# Mutating a helical minibinder against LpoB

The target was the PBP1b-binding outer membrane lipoprotein LpoB from Mucilaginibacter, or possibly one domain of it.

Target sequence: MKKIILPIIAAFIISGCADNKAQEKAALDSVLAIHEKVMGSDESLLKNKTLLDSLLKKDTTALLKDSVTRHLSEVINADSAMDNWMHNFDADLTGKLPVERMIYLRSQKKMITKVDSQINAALLASDRYLKNMKMK

The binder was a helical protein of 74 residues.

Starting sequence: SRAREVYEEVRQLIRRHLRTLNPRYARYLRQQLGRLLRQYRQYQQNPGAISEEQMEQHLRKFYALVEAIIERYQ

Modelled complex:
């Protein structure tokens, strides 16, 4: 009884540690996969920013300046949101308990997903705007 | 400059580890490095667009990410 209980407890502890590392790795991989997708938008963000910048420098009416500025701001804000997420993301997780690491990684997945949504909205709106202005 | 010094540190870290990293993480880090290098080129060509301090912070954050992956998630 005692000898059997000791190996079972040790196996459970070892399995628990391996299970935690595997869960953390899977959660990290999820976060990084979304961030990888988000970074796929880099060239589109830069292109639309450049086109909006050039349109803003033209001799245009106050109404056109306001609409160009609005779309430009959203593209800039979306790119900044990605940089801010990358700046604040802590992949090291040293000093967190395993449950805290999982809570953190799930939260970061939600945050990078919101960044992805913000980027897609900014690109969709600016793409439509730039097509209407004969820029794309 | 400090941004240039950190940039060289990042290059050395990548040289040491990228070929032996798990391919999943190597692909991700290569993409993030691509974005970082584009920002660094813009910093060199147009210093007013990104401050040296901001560029240094981006580079140090990437360095820390690579270290964390090597030490913890390899």
């Amino acid at each position: 009884m005692k000898k059997i209980i000791l190996p079972i407890i040790a196996a459970f502890i070892i399995s628990g540690c391996a299970d935690n590392k595997a869960q953390e790795k899977a959660a990290l991989d999820s976060v990084l996969a979304i961030h990888e997708k988000v970074m796929g938008s880099d060239e589109s963000l830069l292109k639309n920013k450049t086109l909006l910048d050039s349109l803003l420098k033209k001799d245009t009416t106050a109404l056109l300046k306001d609409s160009v500025t609005r779309h430009l701001s959203e593209v800039i804000n979306a790119d900044s949101a990605m940089d801010n997420w990358m700046h604040n993301f802590d992949a090291d997780l040293t000093g967190k308990l395993p449950v805290e690491r999982m809570i953190y990684l799930r939260s970061q997945k939600k945050m990078i997903t919101k960044v992805d949504s913000q980027i897609n909205a900014a690109l969709l709106a600016s793409d439509r705007y730039l097509k209407n202005m004969k820029m794309k | 400059s400090r941004a240039r010094e950190v940039y060289e540190e990042v290059r050395q870290l990548i040289r040491r580890h990228l070929r032996t990293l798990n391919p999943r993480y190597a692909r991700y880090l290569r993409q993030q490095l691509g974005r970082l290098l584009r920002q660094y080129r813009q910093y060199q060509q147009n210093p007013g667009a990104i401050s040296e301090e901001q560029m240094e912070q981006h580079l140090r954050k990437f360095y820390a990410l690579v270290e964390a992956i090597i030490e913890r998630y390899q």

The site on the target spanned two helical stretches, L28 to L45 and D79 to N88, and the loop from F89 to D92, mixing acidic side chains with methionines, leucines and histidines. All structures and changes in binding were computed, with nothing measured experimentally. Each candidate introduced binder mutations into the baseline, the best design up to that point, and was compared with it.

## Q57->E + K61->S + L65->M + I69->T

These four mutations were predicted to destabilize the complex severely. Binder Q57 and K61 had rested against target H87, with K61 also hydrogen bonding to the backbone of target H87 and F89, while binder L65 and I69 only grazed the site. The candidate could not be placed reliably, and no single mutation could be blamed.

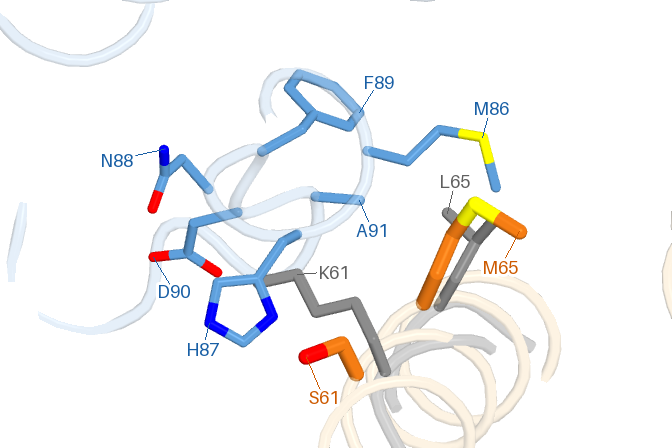
K61->S + L65->M on the earlier pose near target H87, F89 and A91, with old side chains gray, new ones orange and target residues blue. In every panel, a dashed line is a polar contact in that particular model; the discussion ignores those that don't recur across predictions.

## R35->H

With R35->H, the modelled interface deteriorated sharply. The arginine, on binder helix 2, had formed salt bridges with target D42, D79 and D83. Histidine hydrogen bonded to target D42 and the M39 backbone but, being shorter and mostly uncharged, probably could not satisfy the whole acidic cluster.

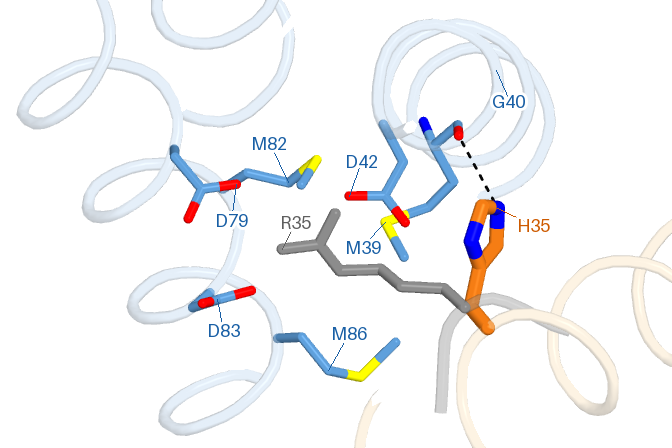
R35->H among target M39, D42, D79 and D83.

## Q42->I

Q42->I was predicted to be beneficial and entered the baseline. Neither side chain at this helix 2 position touched the target consistently, so the contacts did not explain the gain.

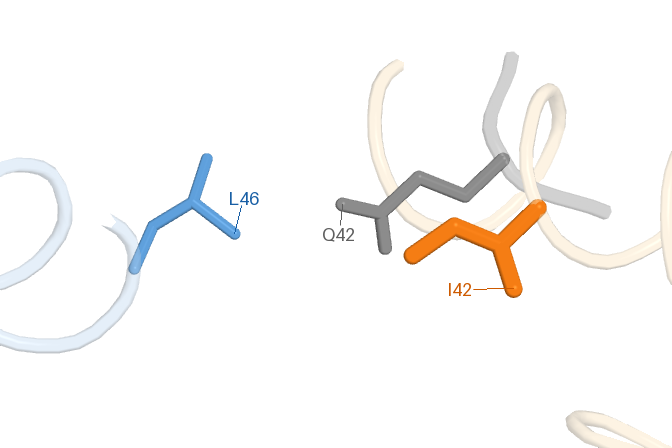
Q42->I near target L46.

## H58->R

The H58->R candidate was predicted to bind more weakly. This helix 3 residue moved from target D83 to H87, while binder K61 lost its contact with target M86 and its hydrogen bond to the F89 backbone. The longer side chain may have disturbed its neighbour.

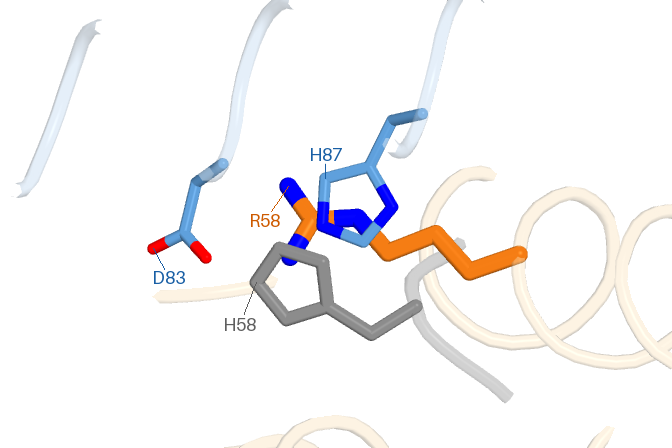
H58->R beside target D83 and H87.

## L21->R + R35->H + Q39->R + K61->R

This combination was predicted to be strongly deleterious. In a shifted pose, binder R39 took over the salt bridges to target D42 and D79, but binder H35 merely leaned on target M39. Binder R61 lost the lysine's backbone hydrogen bonds, and loop position 21 stayed out of contact. Supplying the charge a turn further along the helix did not suffice here.

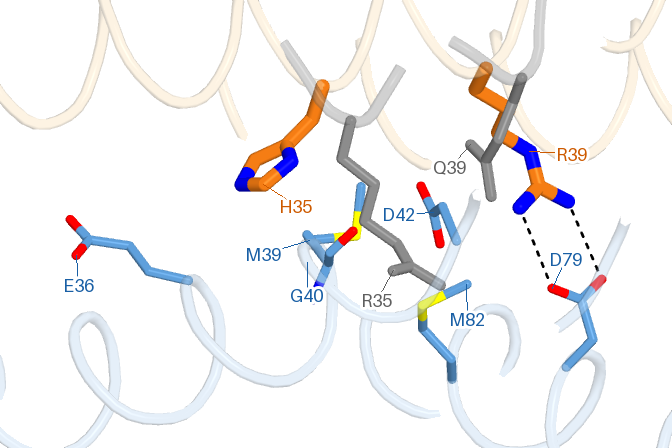
R35->H + Q39->R near target M39, D42 and D79, with the old binder overlaid on the new pose.

## K61->R

On its own, K61->R was predicted to destabilize the complex. Arginine kept the hydrogen bond to the target H87 backbone and paired with D90, but gave up target M86 and F89. Binder H58 also lost target D83, and the new salt bridge apparently did not repay these losses.

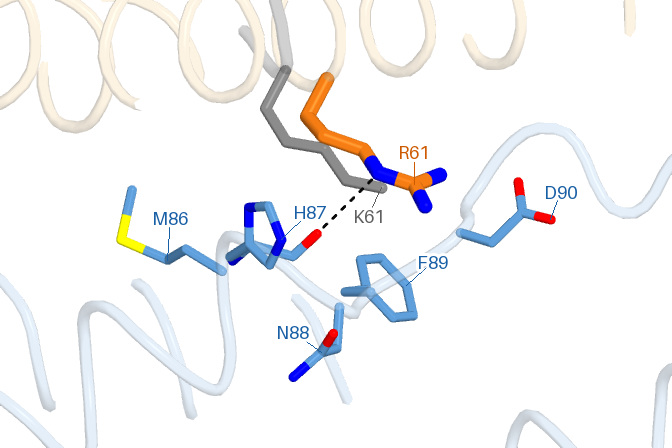
K61->R beside target M86, H87, F89 and D90.

## E5->R

The charge reversal E5->R was predicted to be neutral and was not kept. Neither residue at this helix 1 position engaged the target, which fitted the lack of effect.

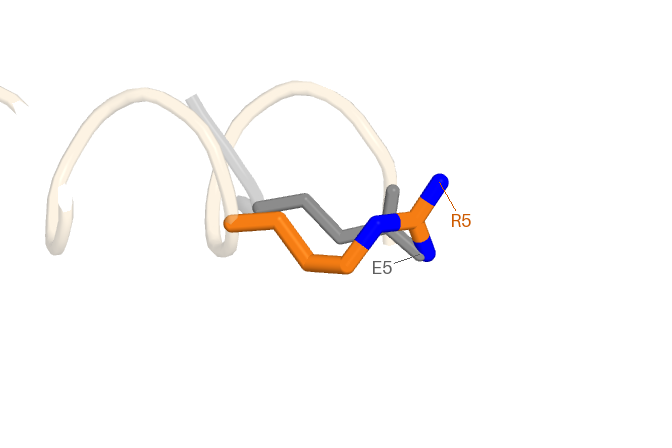
E5->R, with no target residue near enough to draw.

## R35->E

R35->E made the modelled interface deteriorate greatly. The salt bridges to target D42, D79 and D83 vanished, glutamate found no lasting partner, and the binder adopted a different pose. Repulsion between carboxylates was the likely cause.

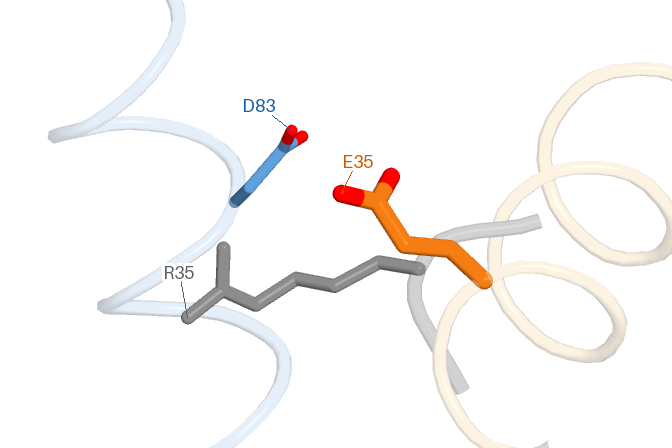
R35->E near target D83, with the old binder overlaid on the new pose.

## Q31->E

Much weaker binding was predicted for Q31->E. The helix 2 glutamine had lain against target E36 and M39, and no dependable pose emerged for the mutant. Since glutamate has nearly the same shape, its negative charge beside target E36 was the probable problem.

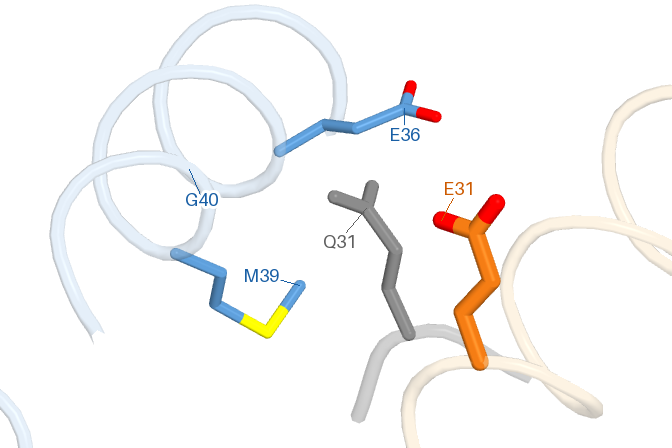
Q31->E on the earlier pose, beside target E36, M39 and G40.

## A68->L

A68->L was predicted to destabilize the complex markedly. The helix 3 alanine had fitted against target A91 and D92, whereas leucine touched target L28 and A91. The pose shifted and binder Y25 lost target K25 and L32, suggesting that the added bulk displaced the binder.

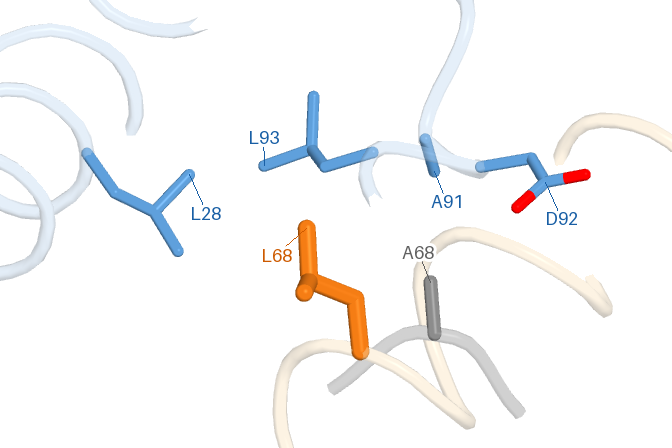
A68->L near target L28, A91 and D92.

## R35->Y

The prediction for R35->Y was strongly deleterious. Tyrosine lay against target M39, D42 and M82 but could form no salt bridges, and binder Q39 lost its hydrogen bond to target D83. Aromatic packing seemed a poor substitute for positive charge.

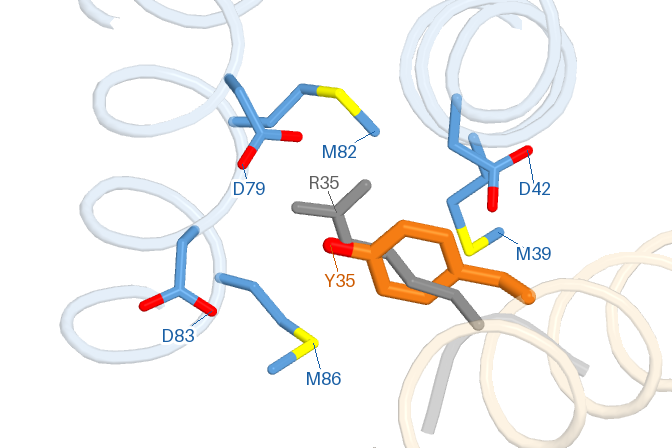
R35->Y among target M39, D42, M82 and D83.

## Y28->M + Q32->R + Q39->N + A68->Y

Together, these mutations were predicted to weaken binding. Binder M28 lacked the tyrosine's hydrogen bond to target H35, and binder N39 bonded to target H87 instead of D83. Binder R32 reached the target M86 backbone, while binder Y68 met target L28 and L32. The pose shifted, and the individual effects could not be separated.

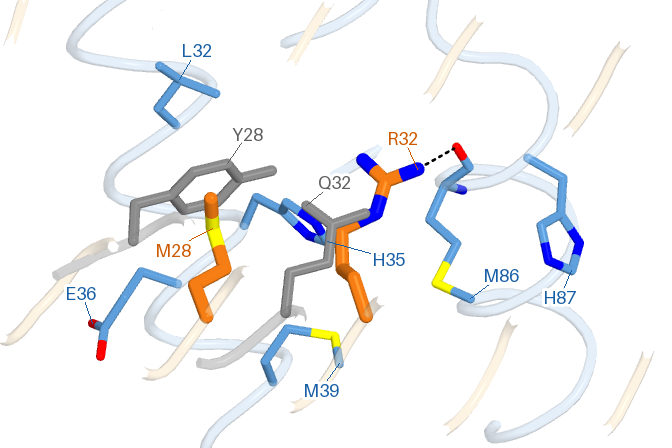
Y28->M + Q32->R near target H35, E36 and M86.

## K61->L

The modelled interface deteriorated drastically with K61->L, leaving no trustworthy pose. Leucine cannot donate the side-chain hydrogen bonds that lysine had made to the backbone of target H87 and F89, so this spot appeared to need a polar, positive tip.

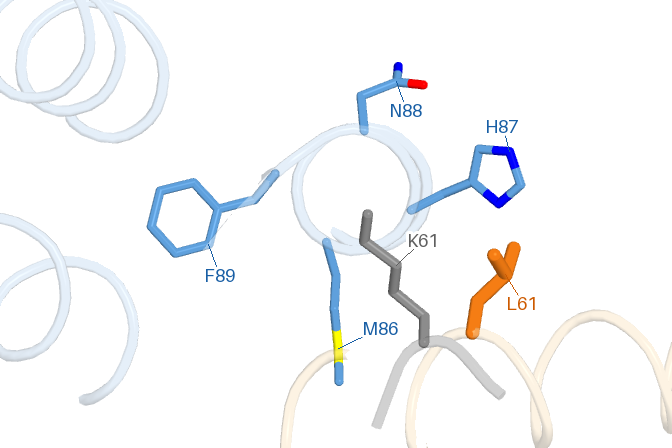
K61->L beside target M86, H87 and F89.

## Q32->N + I42->R + H58->R + K61->R

This candidate was predicted to bind more tightly and became the baseline. Binder R58 hydrogen bonded to target H87, and binder R61 bonded to that residue's backbone while pairing with target D90. Binder N32 kept target M39 but lost M86, and binder R42 had no persistent partner. H58->R and K61->R had each been unfavorable alone, so their effects probably depended on each other or on the accompanying mutations.

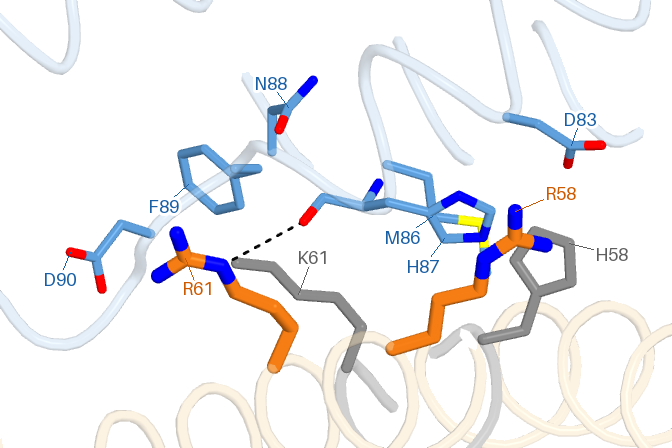
K61->R + H58->R near target D83, H87 and D90.

## F62->Y

F62->Y was predicted to stabilize the complex and was carried forward. The helix 3 phenylalanine had made no consistent contact, whereas tyrosine settled against target M86. Binder Q31 and R35 gained hydrogen bonds to the backbone of target M39 and D79, respectively, so better seating of helix 2 may have contributed.

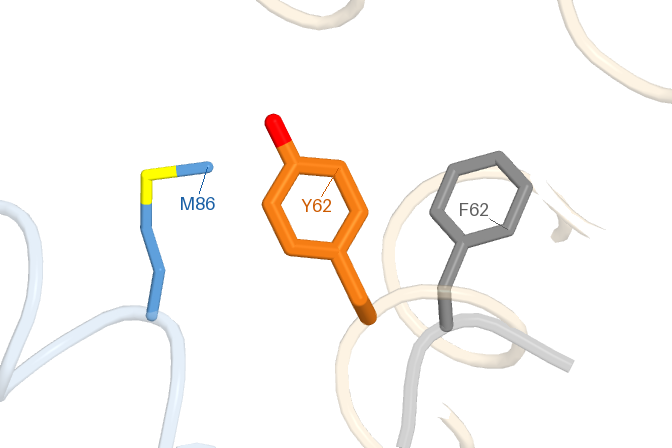
F62->Y beside target M86.

## Y28->S + R35->H + Q39->E + R58->K

This set was predicted to be deleterious. Binder S28 lost the tyrosine's hydrogen bonds to target L32 and H35, binder H35 traded salt bridges for a hydrogen bond to target D83, and binder E39 put negative charge near that aspartate. New salt bridges from binder K58 to target D83 and binder R38 to target D42 may have limited the damage.

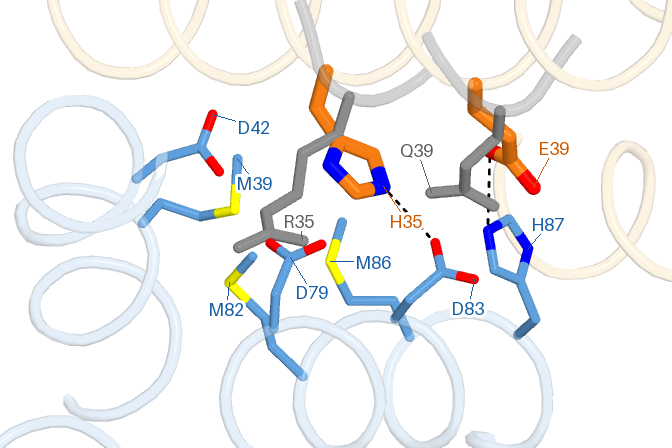
R35->H + Q39->E near target D42, D83 and H87.

## R61->K

The reversion R61->K was predicted to weaken binding. Lysine stayed against target H87 but lost the salt bridge to D90, plausibly through its shorter reach. The earlier preference for lysine had thus reversed in this baseline.

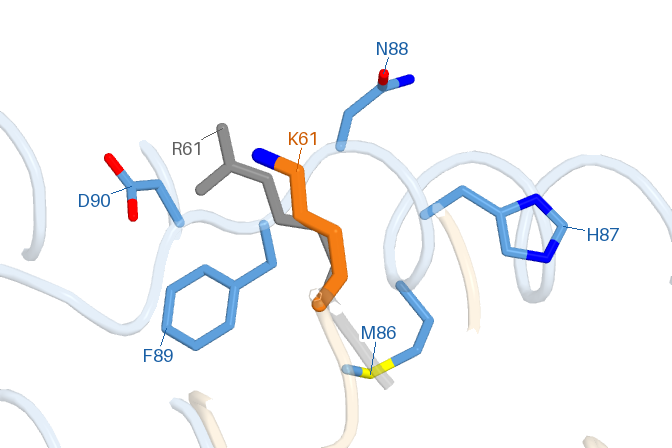
R61->K beside target H87 and D90.

## R35->Y + R58->I + Y62->I + A64->G

A large destabilization was predicted for these mutations. Binder Y35 kept nonpolar contacts and hydrogen bonded to target D83, but the salt bridges were gone and the pose shifted. Binder I58 lost target H87, and binder I62 only brushed target M86. Glycine at binder position 64, out of contact, may also have loosened helix 3.

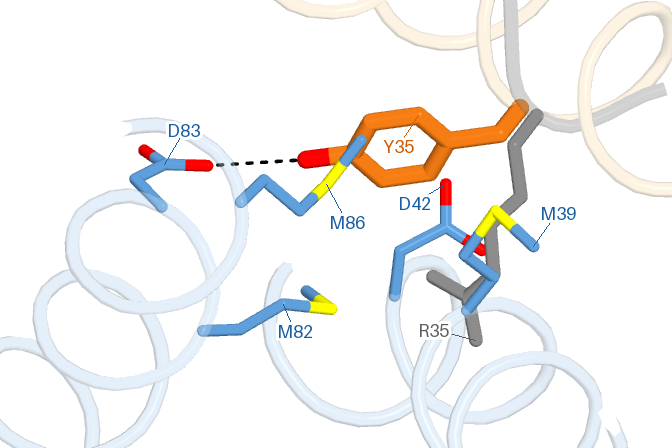
R35->Y near target M39, D42, M82 and D83, with the old binder overlaid on the new pose.

## The final design

The best design was the F62->Y candidate, which differed from the start by Q32->N + Q42->R + H58->R + K61->R + F62->Y. It was predicted to bind far more tightly than the start, with a confidently modelled interface in which binder R42 now paired with target D83.

Final sequence: SRAREVYEEVRQLIRRHLRTLNPRYARYLRQNLGRLLRQYRRYQQNPGAISEEQMEQRLRRYYALVEAIIERYQ

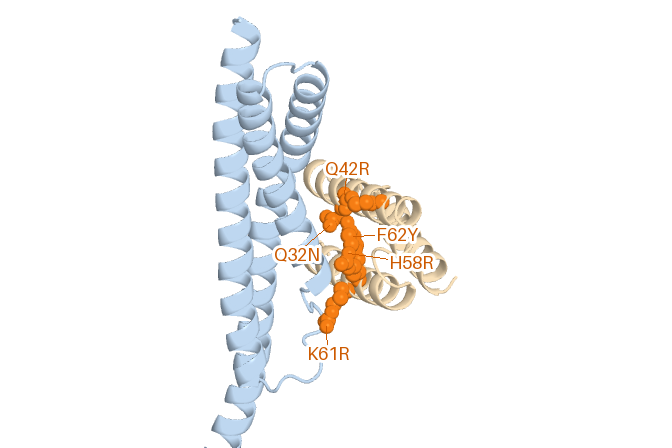
The final complex, with the target pale blue, the binder pale orange and side chains changed from the start as orange spheres.

## What the target wanted from a binder

The predictions most consistently favored arginine at binder position 35, facing target D42, D79 and D83, with its stem against target methionines. Every candidate replacing it fared worse. Around it on helix 2, they favored designs with Y28 hydrogen bonded to target H35, an uncharged Q31 against target M39, and Q39 linking target D83 and H87, although positions 28 and 39 were never mutated alone.

On binder helix 3, they favored tyrosine at 62 against target M86 and a long, positive side chain at 61 near target H87 and D90. Lysine was better there at first, and arginine once binder N32, R42 and R58 were present, so such choices needed judging in combination.

The predictions argued against acidic residues at binder positions 31 and 35, leucine at 61, and bulk in place of the small alanine at 68.